The starting design is a 64-residue minibinder that lays its second and third helices across a surface, made mostly of strands, of the iron donor protein CyaY from Vineibacter terrae. Every structure and outcome here is a computed prediction, and none is a laboratory measurement.

Target sequence: MTWVDQPMTASFDVTATRLLDRFADRLEAALADVAEVDYEGGILNVALDGGGTYVINKHAPTQQVWVSSPQSGAWHFALDAKSGAWRDTRQGQDLVALLTRELAAATGIDVVLG

Starting binder sequence: MSFYEKLIEILGPENEEYIESIYQLYQYFERKPGISADNPEVRKILLQWIEATKEAIEEEKKKQ

Folding the sequences together gives this model.
């Protein structure tokens, strides 16, 4: 890959790792009484005490963050370089907004992920 | 037949990076105490990821 073909920003792996590190820290703090949060090998697992498990992982082949939601199913989020937001590839929905909305509905807790 | 060999059958041996991504998720669940691919919720998650991976492979082919 030539210098012209490479982005001037941090790599996908670095950017996605920072995101998941932040999510893990915030979710562990906010959901301690209602979920078990496990973060290992780049896989973030949020098992809600009330039922249902979120799995969030880096997907290197597509350069996306993939989410399995017990409420809404599978999501694929790509980094939008203009906004810095992670947006799903089908409808452009924001990753932080999705998780915030669904976790509030499931737990009653407003988690700050952004 | 191992889970990895099943992924090769489903996804094709040429899609190694895609296969490795699912296999890492499978191995994650296998390492957790009291959890395995036989757990219904884990199975549902793995099937969702397999299906999403098939779609991603097809989308990549369309770009070529």
């Amino acid at each position: 890959m030539t210098w012209v073909d490479q982005p001037m920003t941090a790599s996908f792996d670095v950017t996605a790792t920072r995101l998941l590190d932040r999510f893990a820290d915030r979710l562990e703090a906010a959901l301690a009484d209602v979920a078990e949060v496990d973060y290992e090998g780049g896989i973030l697992n949020v098992a809600l005490d009330g039922g249902g498990t979120y799995v969030i992982n880096k997907h290197a082949p597509t350069q996306q963050v993939w989410v399995s939601s017990p409420q809404s199913g599978a999501w694929h989020f790509a980094l939008d370089a203009k906004s810095g937001a992670w947006r799903d590839t089908r409808q452009g929905q924001d990753l932080v907004a999705l998780l915030t909305r669904e976790l509030a509905a499931a737990t009653g807790i407003d988690v700050v992920l952004g | 037949m191992s889970f990895y060999e099943k992924l090769i059958e489903i996804l094709g041996p040429e899609n190694e990076e895609y296969i490795e991504s699912i296999y890492q998720l499978y191995q994650y669940f296998e390492r957790k105490p009291g959890i395995s691919a036989d757990n219904p919720e884990v199975r549902k998650i793995l099937l969702q990821w397999i299906e999403a991976t098939k779609e991603a492979i097809e989308e990549e082919k369309k770009k070529q």

On helix 2, the binder's Y18 rests against target H59, P61 and T62, while its L25 and Y28 cover target I43. Binder R31 and K32 form salt bridges with the target's acidic patch at D38 and E40. On helix 3, binder I45 lies over target T53 and V55, binder W49, A52 and A56 gather around target W66, and binder E55 pairs with target R90. Each mutant is made from, and compared with, the incumbent, meaning the best design so far.

## Mutant 1: E17N

E17N is predicted to make the binder neither tighter nor looser than the starting design. This helix 2 position touches target P61 as either glutamate or asparagine, so the contact does not appear to need a charge. E17 stays.

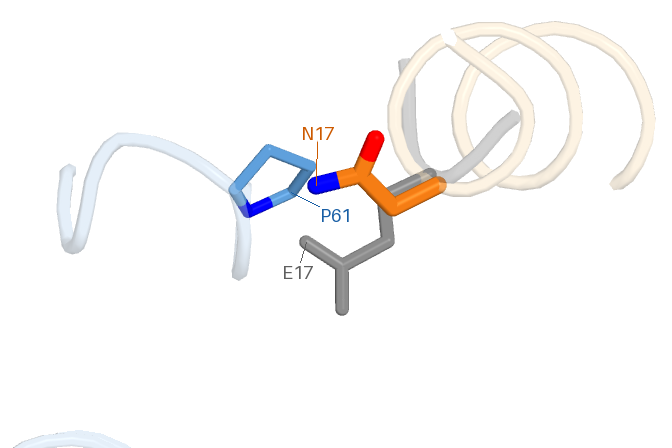
E17N beside target P61, with the old side chain in gray, the new one in orange and the target residue in blue. Dashes in these pictures mark polar contacts in a single prediction; the text goes by what most predictions agree on, which may be fewer bonds.

## Mutant 2: Y28W

Y28W is classed as affinity-neutral in the prediction. The helix 2 tyrosine hydrogen-bonds to target D38 and N45. Tryptophan gives up those bonds but still lies against target D38, I43 and N45, and it bonds to the backbone of target E40. The exchange seems to be an even one, and Y28 is retained.

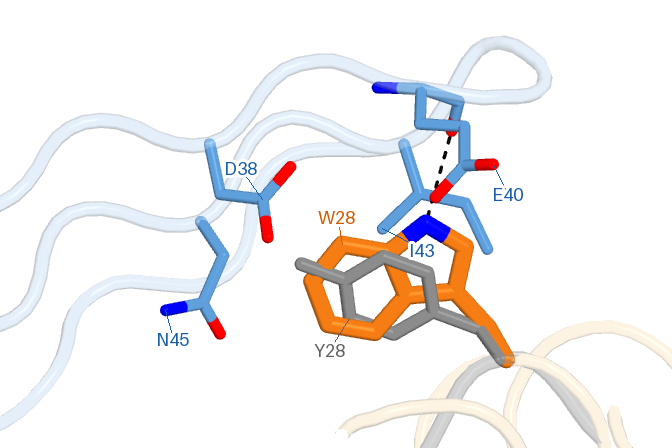
Y28W among target D38, E40, I43 and N45.

## Mutant 3: Y18I

The predicted consequence of Y18I is greatly weakened binding. Tyrosine spans target H59, P61 and T62, whereas with isoleucine the binder cannot be placed reliably. A flat aromatic ring probably suits the histidine and proline rings better than a short, branched side chain does, though there are no trustworthy new contacts to confirm this. The mutation is dropped.

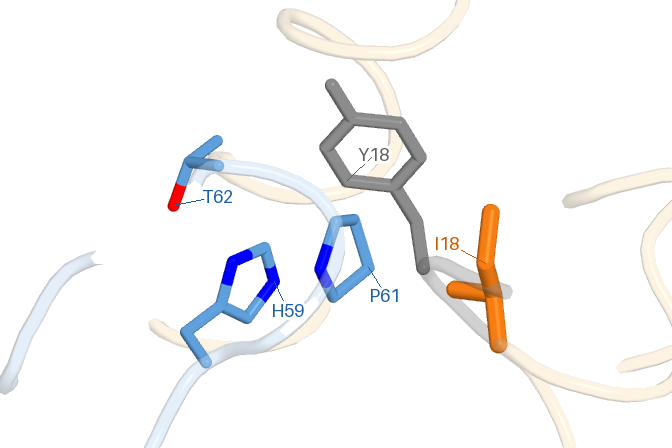
Y18I with target H59, P61 and T62.

## Mutant 4: I45W

I45W is expected to make the binder far looser than the incumbent. Isoleucine on helix 3 sits over target T53 and V55, but tryptophan lies against target W66 and S68, and the whole binder shifts. Binder F29 now reaches target V55, and binder W49 reaches target K58 and H59, while binder Y18, Y28 and E41 part from target H59, D38 and G52, respectively. The indole appears too large for the original site, and I45 stays.

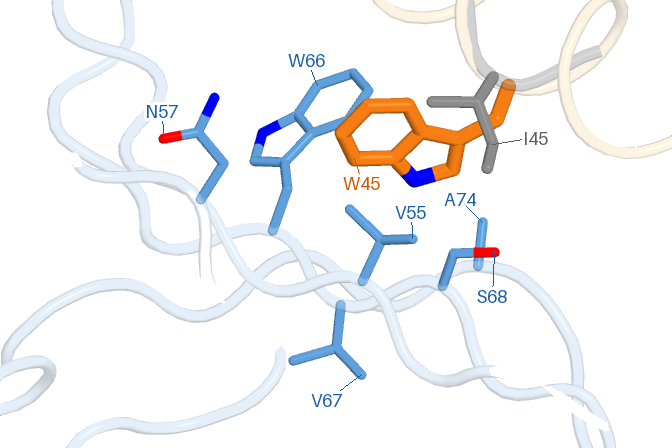
I45W, with the old binder laid onto the new pose, near target V55, N57, W66 and S68.

## Mutant 5: Q48L

The prediction classes Q48L as affinity-enhancing. Glutamine on helix 3 offers a hydrogen bond to target S68, while leucine fits against target S68, G73 and A74. The neighboring binder residue W49 takes over the bond to that serine and also touches target V55. The gain plausibly comes from covering a patch of small residues with a nonpolar side chain while the serine keeps a partner. This mutant becomes the incumbent.

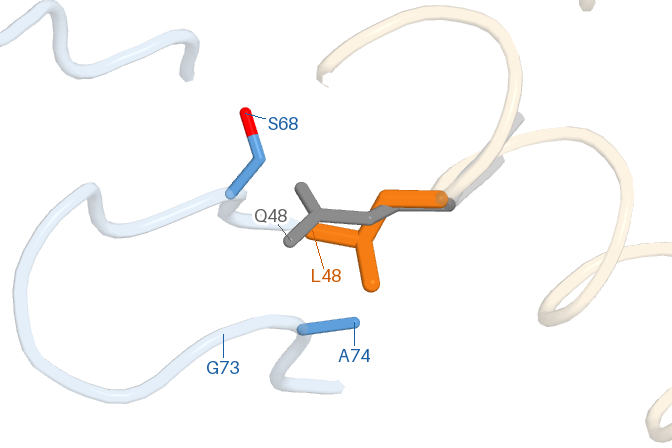
Q48L against target S68, G73 and A74.

## Mutant 6: E17L

The modelled consequence of E17L is preserved binding. Leucine meets target P61 as glutamate does, and making this contact more hydrophobic brings no evident benefit. The incumbent is unchanged.

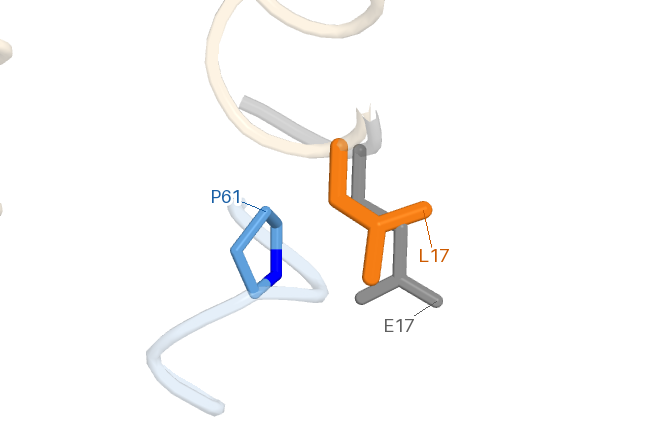
E17L beside target P61.

## Mutant 7: L48Y

L48Y is predicted to give a looser binder than the incumbent. Of leucine's contacts with target S68, G73 and A74, tyrosine keeps only the glycine, and binder W49 loses its hydrogen bond to target S68. The long, rigid ring seems to follow this surface less well, so L48 is kept.

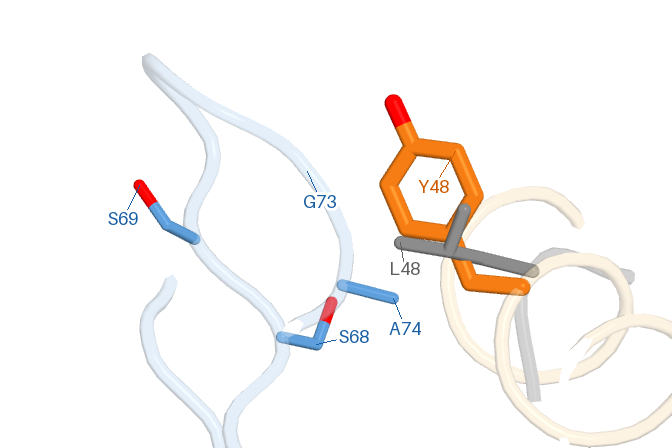
L48Y near target S68, S69, G73 and A74.

## Mutant 8: E17Q

For E17Q, the computed classification is affinity-neutral. Glutamine keeps the length of glutamate without its charge and likewise rests on target P61, which again suggests that charge matters little here. The mutation is not adopted.

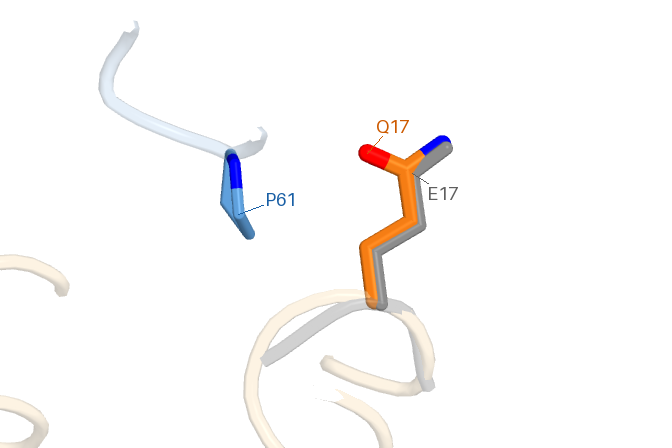
E17Q next to target P61.

## Mutant 9: I45S

The expected consequence of I45S is much weaker binding. Isoleucine packs against target T53 and V55, whereas serine only grazes these and target S68. Loss of nonpolar packing is the likely cause. Taken with I45W, this points to a site that needs a hydrophobic side chain of moderate size, and I45 remains.

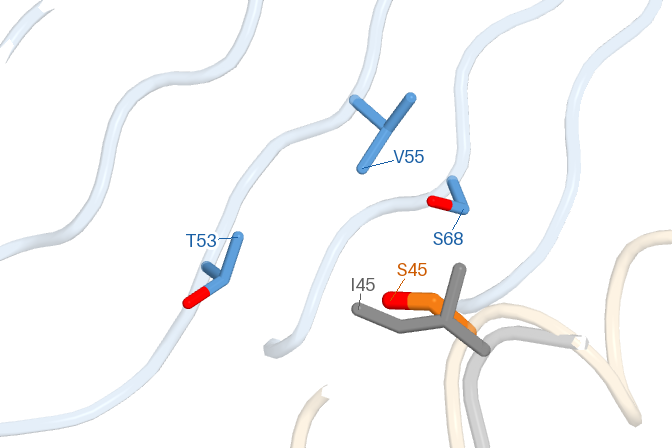
I45S over target T53, V55 and S68.

## Mutant 10: E17D

E17D leaves the binder, as modelled, neither tighter nor looser than the incumbent. Aspartate keeps the negative charge on a shorter side chain and still reaches target P61, so the extra length appears dispensable. The incumbent keeps E17.

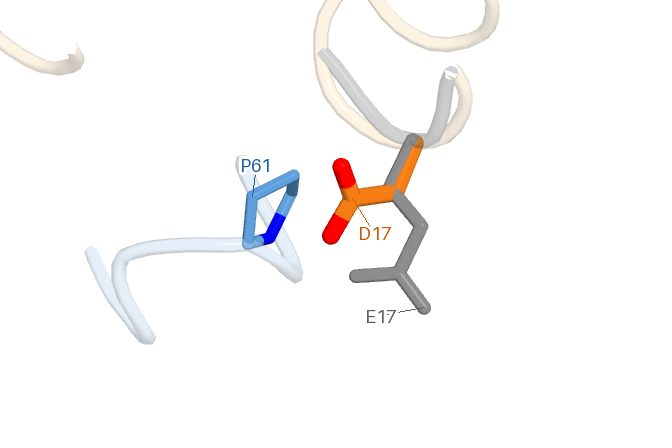
E17D alongside target P61.

## Mutant 11: A52S

A52S is classed as affinity-enhancing in the prediction. Alanine on helix 3 touches target W66. Serine preserves that contact and also meets target H76, to which it hydrogen-bonds. The hydroxyl probably helps by supplying a polar partner for the histidine with very little added bulk. A52S joins Q48L in the incumbent.

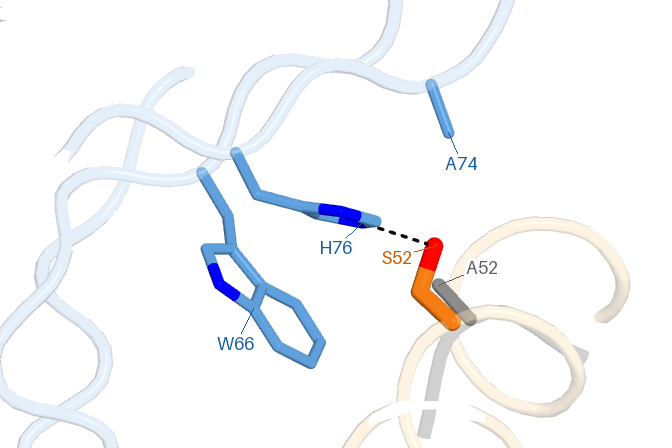
A52S with target W66, A74 and H76.

## Mutant 12: K32R

The computed consequence of K32R is preserved binding. In the incumbent, this loop lysine only brushes target D38. Arginine lies against the aspartate and forms a salt bridge with it, but binder Y28 loses its packing on the same residue. Gain and loss may cancel, and K32 stays.

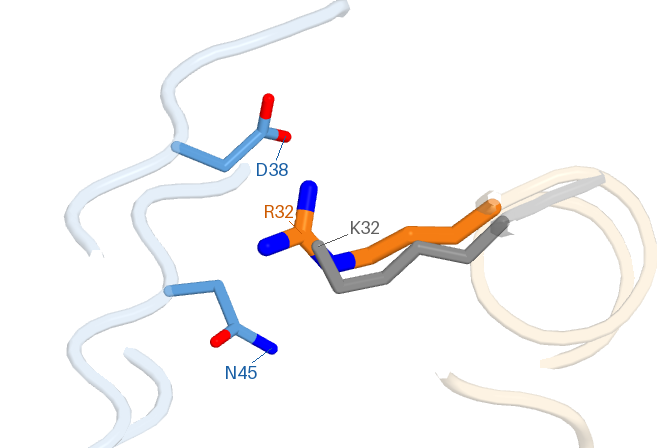
K32R near target D38 and N45.

## Mutant 13: W49Q

W49Q is predicted to make the binder tighter than the incumbent. The helix 3 tryptophan lies against target N57, W66 and S68 and hydrogen-bonds to the serine. Glutamine still touches target W66 and bonds to both N57 and S68. Its amide, which can donate and accept hydrogen bonds, may suit these polar residues better than an indole.

Elsewhere, binder S21 gains contact with target P61, and binder I45 with target S68. Binder E41 loses its packing and backbone bond at target T53, and binder A56 leaves target W66, so the benefit may not be wholly local. W49Q is carried forward with Q48L and A52S.

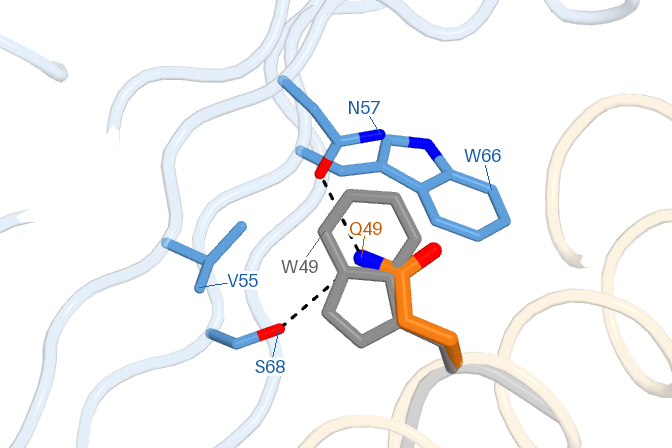
W49Q among target V55, N57, W66 and S68.

## Mutant 14: S52Y

The prediction classes S52Y as strongly affinity-reducing. Tyrosine still touches target W66 and H76 but lacks serine's hydrogen bond to the histidine. Binder L48 also loses target G73, although binder E41 regains target T53. Since alanine also lacks the bond and carries a smaller penalty, the bulk of the ring probably contributes. S52 is retained.

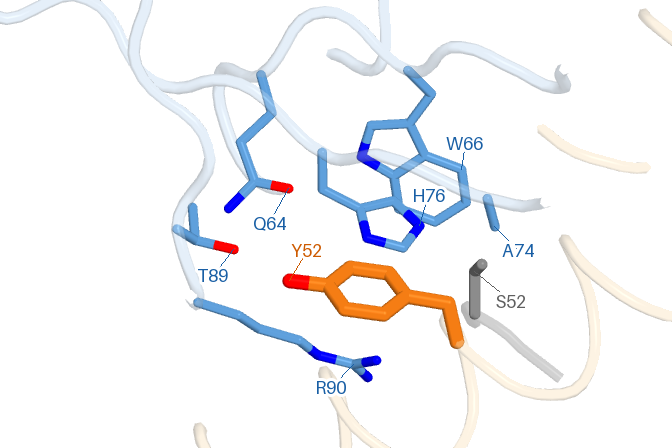
S52Y with surrounding target residues, including W66, A74, H76 and R90.

## Mutant 15: E41D

The expected consequence of E41D is preserved binding. Glutamate on helix 3 rests on target G52, while aspartate instead contacts and hydrogen-bonds to target T53. Binder K44 also gains a bond to the backbone of target P70. The contacts do not explain why these additions bring no advantage, and E41 stays.

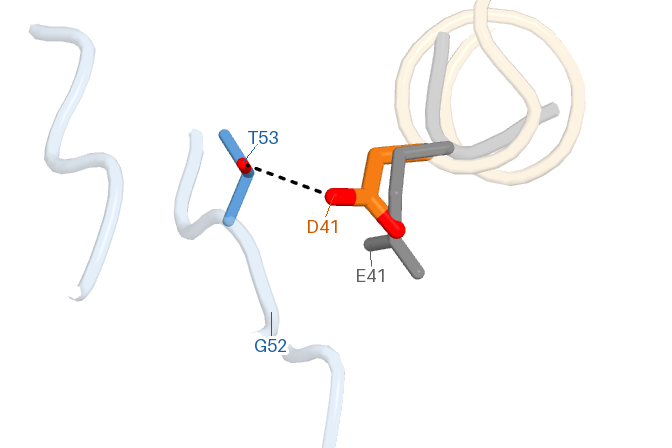
E41D beside target G52 and T53.

## Mutant 16: S21A

S21A is modelled as binding neither more tightly nor more loosely than the incumbent. Either small side chain on helix 2 touches target P61, suggesting that the hydroxyl adds little at this position. The mutation is not kept.

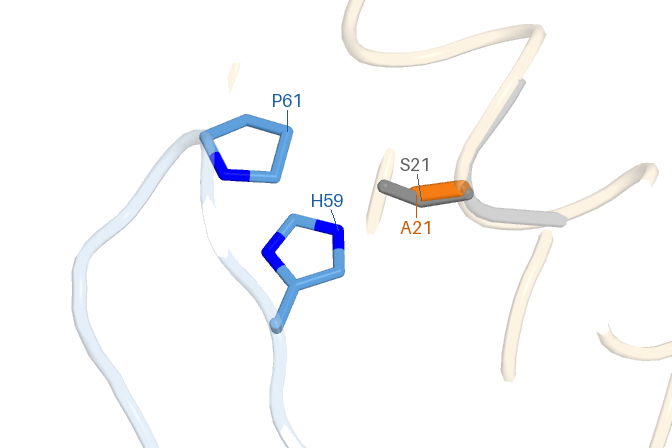
S21A near target H59 and P61.

## Mutant 17: K44R

For K44R, the predicted classification is affinity-neutral. Lysine on helix 3 scarcely reaches target P70. Arginine lies against it and hydrogen-bonds to the backbone of target T53 and S69, while binder E41 recovers its bond to the backbone of target T53. Such bonds may do little more than replace those made with water. The incumbent stands.

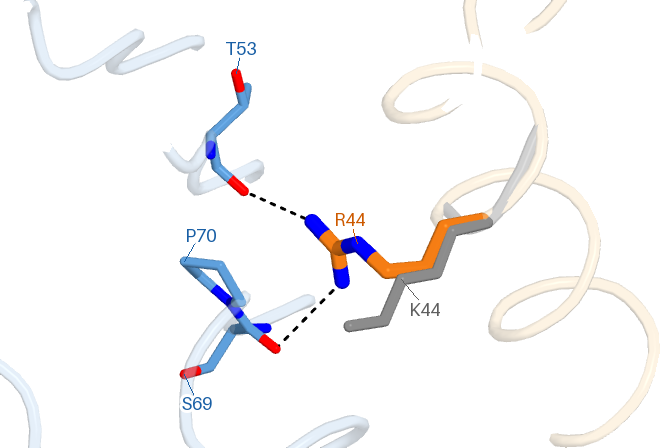
K44R with target T53, S69 and P70.

## The resulting design

The best design carries Q48L, W49Q and A52S, all on helix 3. It is predicted to bind far better than the starting design, and its interface is modelled with confidence.

Final binder sequence: MSFYEKLIEILGPENEEYIESIYQLYQYFERKPGISADNPEVRKILLLQIESTKEAIEEEKKKQ

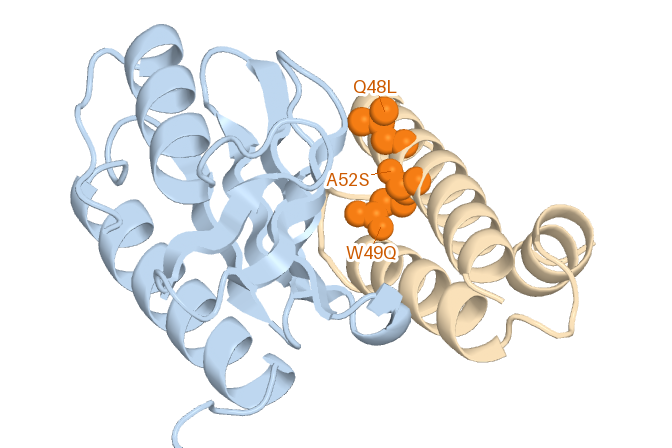
The final complex, with the target in pale blue, the binder in pale orange and the side chains changed by Q48L, W49Q and A52S as orange spheres.

## What this target favors

The predictions favor a helix 3 whose side chains match the target closely in size and polarity. At binder position 45 they favor a medium-sized hydrophobic residue, isoleucine, over target T53 and V55, and at 48 a leucine against target S68, G73 and A74. Position 49 does better with an amide that bonds to target N57 and S68, and position 52 with a small hydroxyl-bearing residue that reaches target H76. Both also touch target W66.

On helix 2, the predictions favor keeping the aromatic Y18 against target H59 and P61. Binder position 28 accepts tyrosine or tryptophan over target I43 and N45. Binder L25, R31 and E55 keep their contacts in the final design, but their importance is untested. Binder positions 17, 21, 32, 41 and 44 tolerate the substitutions tried, and added polar contacts at the last three bring no predicted gain.

The changes to avoid, on these predictions, are bulky aromatic residues at binder positions 45, 48 and 52, a small polar residue at 45, and exchange of the ring at 18 for a branched aliphatic side chain.